Designing a minibinder against a Bacillota NUDIX protein

The target is a NUDIX domain-containing protein from Bacillota, possibly a single domain of a longer chain. The site spans several loops and neighbouring parts of strands and helices.

Target sequence: MGYIQTIRKKVGHDRIVAVGAGVFVYQDRKVLLQKRKDNLCWALHGGIVEMGEEVEDAAKRELYEETGLVANKLELLGVFSGETRMYTYPNGDEVYLIGIVYVCNDFSGELIPETDETLELKWFDIDDLPQQISPPNIKPLESFVQFMKARSM

Starting binder sequence: SNDGLPPEEVKRRRDKAIERMEEVLEKMDKEIEEEFGKITPEEIEEALDKAVEEILEEVGDTPDLREEVQGVMKINLGLLEQNLELLRKKAQ

Co-folded model of the target and the binder:
């Protein structure tokens, strides 16, 4: 039983502090996003860092679980905190979710089409991103777009 | 709470609700793209509120499912309203 499941039994929906690790997978000028079942929004790949887990390992683990891809190399995009990381899940669970976000263009494996948590995986051109971005991912995605534009000079 | 429902029935109701919400949100997204000069935030909210009740009546209303459906629609209402504002600014 993971940390979140354990703590929710103790505090219900009350706000907790948690650390998330996530990754933007990109190739050329396209980014891979997933449409989430829990809010029907597009998001990067990631999840909660478990007790004692290295953050990079959490990012790779979540990427594999959610997409089937194996990241060979990660580069840190940034750490995201503050008011934009205050999030209430549709089921009422409240979190302050500090995010550690990586980028990855060196990966292997084959995409899985759907999981219990994900409706769809899709490549988007950075100039044609979807509108319904999961709220915690809005600022990270903006930073990712700037990262991509800096590389195209 | 699943109100004593089997896990399989809880999953079935949730899966159907997700499908119906996705259909509603896709339709609303299209309407905003086509009618951003006419459609109002209040009309968007009213449409989503109506959809919540119709979906829950169709799939089976429970407190946990209602909370989840309402929560998904609340998040997406905010995003739809932001998109409406963006489209109106681009047209100026």
């Amino acid at each position: 039983m993971g940390y979140i499941q354990t703590i929710r039994k103790k505090v219900g929906h009350d706000r907790i502090v948690a650390v998330g690790a996530g990754v933007f997978v990109y190739q050329d000028r396209k980014v891979l996003l997933q449409k989430r079942k829990d809010n029907l929004c597009w998001a990067l790949h990631g999840g909660i860092v478990e007790m004692g887990e290295e953050v990079e390992d959490a990012a790779k683990r979540e990427l594999y679980e959610e997409t089937g891809l194996v990241a060979n190399k990660l580069e840190l995009l940034g750490v995201f905190s503050g008011e934009t990381r205050m999030y209430t899940y549709p089921n009422g669970d409240e979190v302050y979710l500090i995010g550690i976000v990586y980028v990855c263009n060196d990966f292997s494996g084959e995409l899985i089409p759907e999981t219990d948590e994900t409706l769809e995986l899709k490549w988007f051109d950075i100039d044609d991103l979807p509108q319904q971005i999961s709220p915690p991912n809005i600022k990270p995605l903006e930073s990712f777009v700037q990262f991509m534009k800096a590389r195209s000079m | 709470s699943n109100d004593g429902l089997p896990p399989e029935e809880v999953k079935r109701r949730r899966d159907k609700a997700i499908e119906r919400m996705e259909e509603v949100l896709e339709k609303m997204d299209k309407e905003i793209e086509e009618e951003f000069g006419k459609i109002t935030p209040e009309e968007i909210e009213e449409a989503l509120d109506k959809a919540v009740e119709e979906i829950l009546e169709e799939v089976g209303d429970t407190p946990d499912l209602r909370e989840e459906v309402q929560g998904v629609m609340k998040i997406n209402l905010g995003l739809l309203e932001q998109n409406l504002e963006l489209l109106r600014k681009k047209a100026q």

The 92-residue binder initially sets helix 1 against target K35, L40, L119 and Q132, while helix 3 reaches the regions around target N39, P90 and Q132. All structures and outcomes here are computed, and none has been checked by experiment. Each design applies its substitutions to the running best binder.

What does V72K/L80R do to the starting design? Predicted affinity falls sharply. Binder V72 originally nestles against target N39, L40 and P90, and binder L80 grazes target Q132, but the variant cannot be placed reliably. Burying a charge at position 72 may be costly, although the two substitutions cannot be separated.

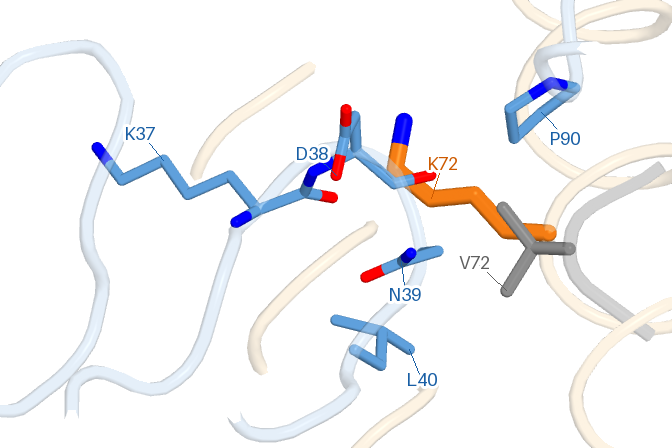
V72K beside target N39, L40 and P90, with the old side chain gray, the new one orange and target residues blue. Throughout, dashed lines are the polar contacts of just the one model drawn; only those that persist from model to model count as bonds in the text.

How does L25V fare? Predicted affinity is essentially unchanged, so leucine stays. The shorter valine gives up target L40 and only brushes target Q132, while binder E22 gains packing against target K35. This position seems to tolerate a smaller hydrophobic side chain.

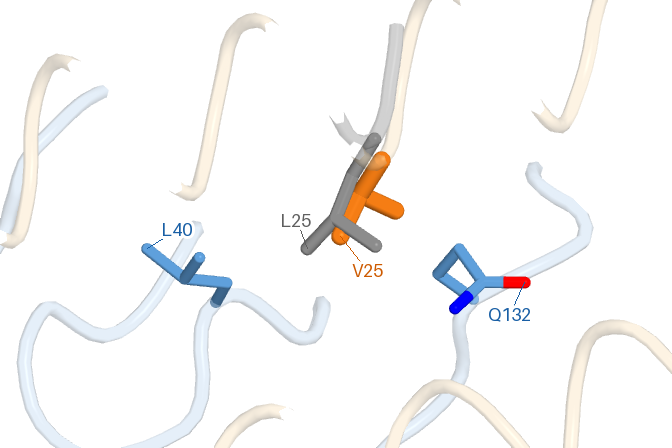
L25V with target L40 and Q132.

What follows from E68L? A large fall in predicted affinity. The binder's glutamate skims target P90, whereas leucine skims target D38. Leucine may sacrifice a polar group without gaining real packing, but such faint contacts do not explain the size of the loss.

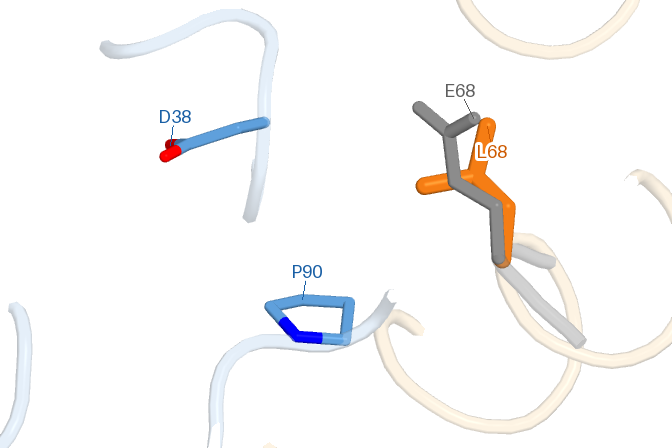
E68L near target D38 and P90.

What is the effect of N76S? Predicted affinity falls steeply. Binder N76 hydrogen-bonds to the backbone of target N39, while serine makes only glancing contact with target Q132. The hydrogen bond from binder D29 to target Q132 also disappears. Serine is probably too short to reach the backbone as asparagine does.

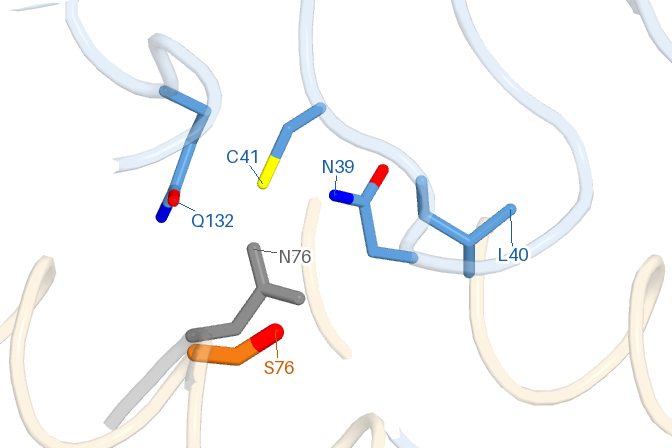
N76S with target N39, L40, C41 and Q132.

How does E26Y compare with the running best? Predicted affinity falls far below it. Binder E26 lightly touches target K35; tyrosine instead packs against and hydrogen-bonds to target Q131, and the binder shifts. Despite some new packing, binder L25, V72 and I75 lose target L40, P90 and Y87, respectively, and binder R14 nears the likewise positive target K37. The rearrangement plausibly costs more than it gains.

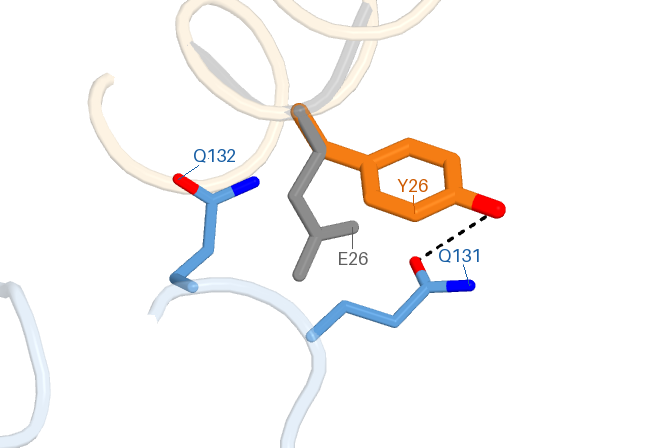
E26Y near target Q131 and Q132, with the old binder laid onto the new pose.

What happens with R14E/I75L? Predicted affinity falls. Binder R14 grazes target K37 and D38, while glutamate finds no lasting partner. At binder position 75, leucine keeps target Y87 and P90 but trades P135 for N39, and binder D29 loses its hydrogen bond. Isoleucine's shape may suit this ring-lined patch better, though either substitution could be responsible.

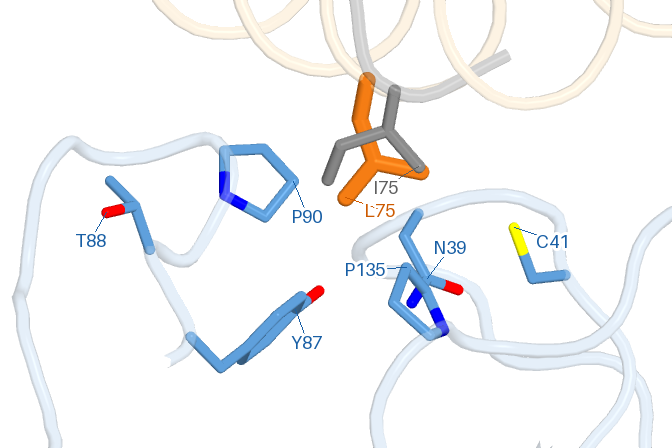
I75L among target N39, Y87, P90 and P135.

Where does V72M leave the design? Its predicted affinity falls. Methionine retains target L40 and P90 but exchanges N39 for D38. Binder I18 gains target L40, and binder D29 loses its bond to target Q132. The space between these loops may favor compact valine over a long, flexible chain.

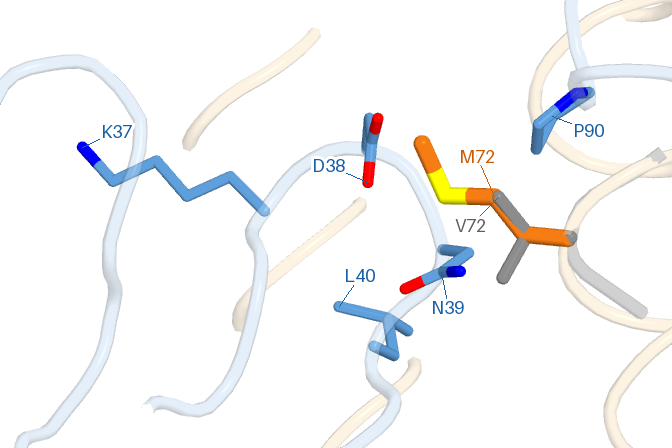
V72M among target D38, N39, L40 and P90.

What does E26A bring? Predicted affinity falls sharply, although only a faint contact with target K35 is lost. The contacts do not account for this. Since tyrosine also fares poorly here, the binder's negative charge may matter, perhaps through longer-range attraction to that lysine.

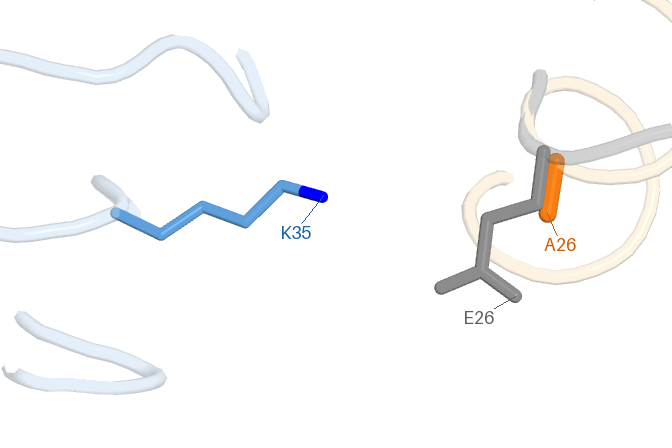
E26A beside target K35.

How does the binder respond to E22Y/I75R? Predicted affinity falls a long way, and no dependable binding arrangement emerges. The pair removes binder E22's salt bridge to target K35 and puts a charge where binder I75 meets target Y87, P90 and P135. Either change could plausibly disrupt the interface.

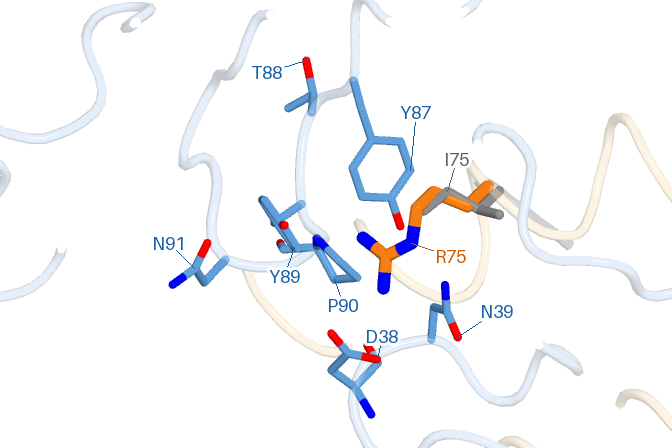
I75R near target N39, Y87 and P90, with the variant laid onto the earlier design's pose.

What comes of E68F? Predicted affinity rises, and this design becomes the running best. Where glutamate skims target P90, phenylalanine rests against target D38. Binder I18 gains packing with target K37, and binder N76 gains a hydrogen bond to target Q132 as binder D29 loses its own. Given leucine's result, the broad ring seems a likelier explanation than hydrophobicity alone.

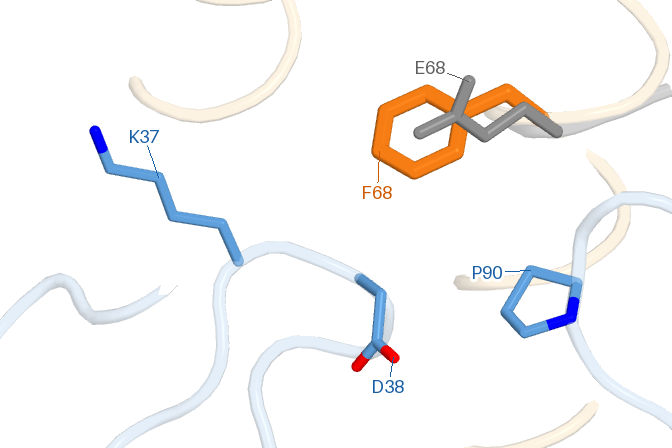
E68F with target K37, D38 and P90.

With binder F68 carried forward, what does N83W do? Predicted affinity holds about level, and the substitution is not kept. Asparagine and tryptophan both lie against target Q131, so the larger side chain finds no new partner.

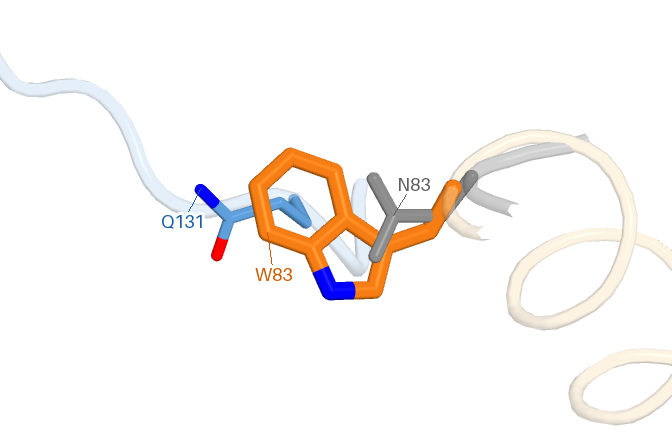
N83W beside target Q131.

How does K11H turn out? Predicted affinity hardly moves, and the running best stands. Binder K11 has only a marginal contact with target D116, and histidine has no persistent one, suggesting that this position contributes little.

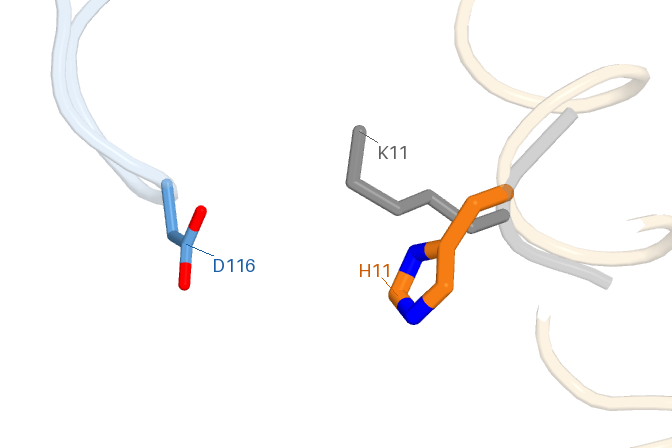
K11H near target D116.

What results from G71F? Predicted affinity stays much the same, so glycine remains. The new ring turns a slight touch on target P90 into packing, but binder V72 and I75 lose that proline, and binder E67 loses target N91. The added bulk appears to replace existing contacts with its own.

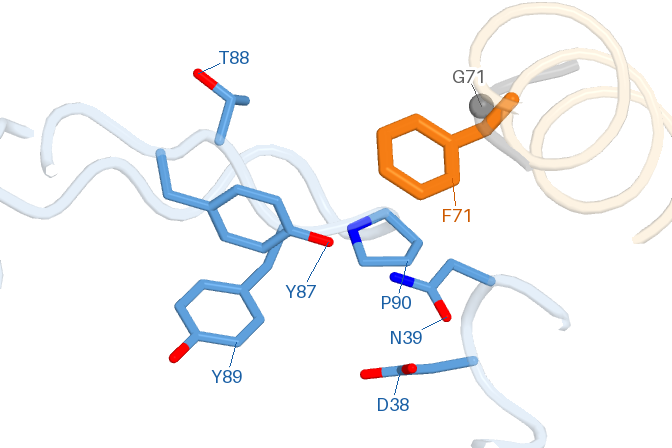
G71F with target N39, Y87 and P90.

What does N2S/L79I change? Predicted affinity falls. Binder position 2, in a loop, has no stable target contact in either form, and both residues at binder position 79 sit against target Q132. The contacts leave the loss unexplained, and neither substitution is tested alone.

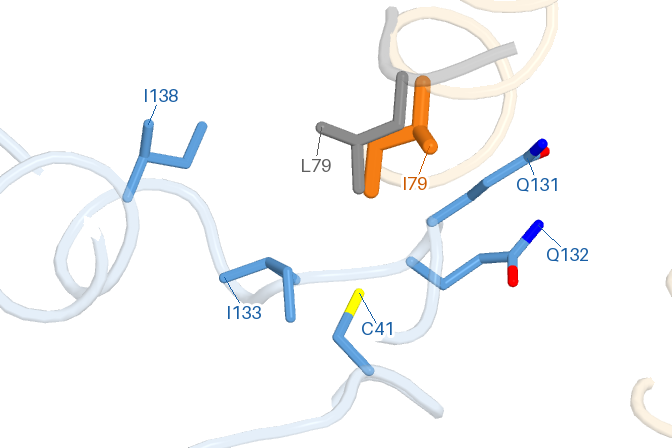
L79I near target Q131, Q132 and I138.

How does L80F perform? Predicted affinity rises, and F80 joins F68 in the running best. Leucine only just reaches target Q132, whereas phenylalanine packs against it, and binder N76 adds a backbone hydrogen bond to the same glutamine. The flat ring may steady this region enough to outweigh a new close approach between the negative charges of binder E22 and target E120.

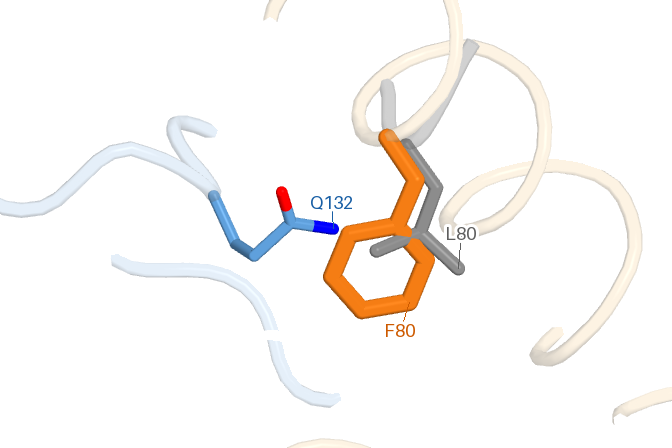
L80F beside target Q132.

What is the outcome of E67R/N83W? Predicted affinity rises, and both substitutions are carried forward. Binder position 67 still lies against target N91, and position 83 against target Q131, so the contacts offer no clear cause. The earlier neutral result for N83W points toward the arginine, but that design lacks binder F80, and a joint effect remains possible.

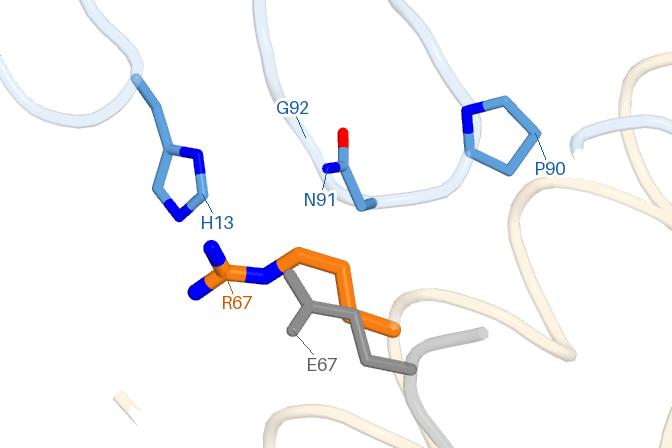
E67R with target H13, P90, N91 and G92.

What does I18K/N76E do? Predicted affinity falls drastically, and the binder's placement becomes uncertain. In the running best, binder I18 rests on target K37 and L119, while binder N76 hydrogen-bonds to target N39 and Q132. Lysine may repel target K37, and glutamate's side chain cannot donate hydrogen bonds as asparagine's can. Their separate shares of the loss are unknown.

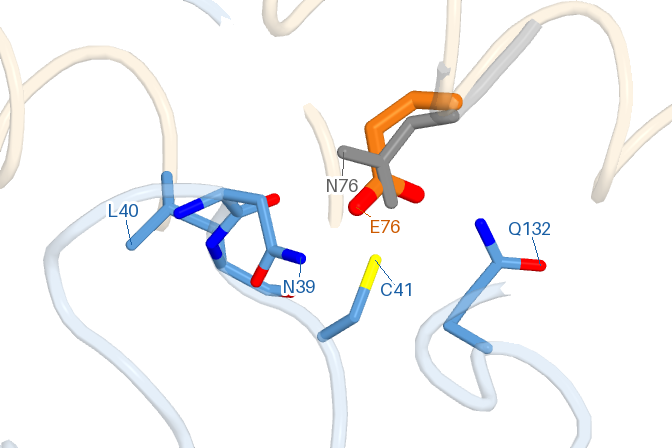
N76E near target N39 and Q132, with the variant laid onto the earlier design's pose.

What happens when F68E restores the original glutamate? Predicted affinity is about the same, and the running best keeps phenylalanine. The ring lies against target D38 and P90, while glutamate now packs against target N91. The ring's earlier advantage seems to depend on its surroundings; perhaps the neighbouring binder R67 makes a negative charge easier to accommodate.

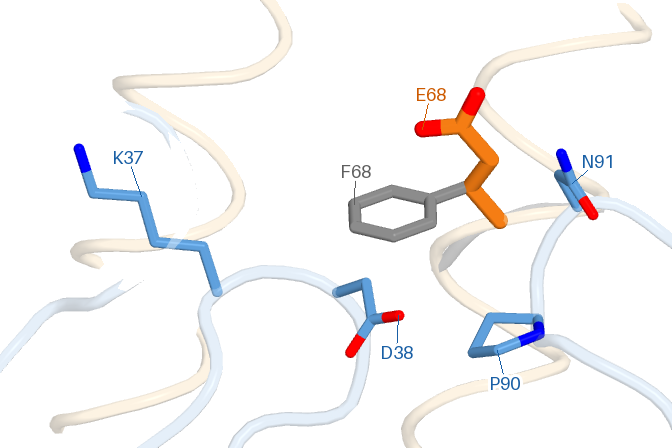
F68E with target D38, P90 and N91.

The overall best design carries E67R/E68F/L80F/N83W. Its predicted affinity is far above that of the start, and its interface is modelled with confidence.

Best binder sequence: SNDGLPPEEVKRRRDKAIERMEEVLEKMDKEIEEEFGKITPEEIEEALDKAVEEILEEVGDTPDLRRFVQGVMKINLGLFEQWLELLRKKAQ

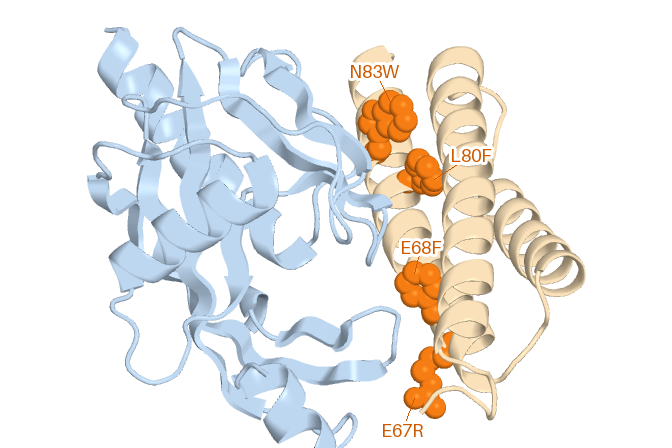
The whole final complex, with the target pale blue, the binder pale orange and side chains that differ from the start as orange spheres.

The predictions favor a binder whose helix 3 combines snug hydrophobic packing with a well-placed amide. That means compact V72 against target N39, L40 and P90, branched I75 against target Y87, P90 and P135, and N76 hydrogen-bonding to target N39 and Q132. Binder L79 and an aromatic F80 cover target Q132, while binder R67 and W83 are favored as a pair, meeting target N91 and Q131. Binder position 68 accepts phenylalanine or, in the final setting, glutamate.

On helix 1, the favored binder keeps hydrophobic I18 near target K37 and L119, M21 and L25 against target L40, and acidic E22 and E26 toward target K35. The predictions argue against replacing binder E26, shortening N76, lengthening V72 or placing leucine at 68. They also disfavor new charges in the core of the interface, although that evidence comes only from paired substitutions.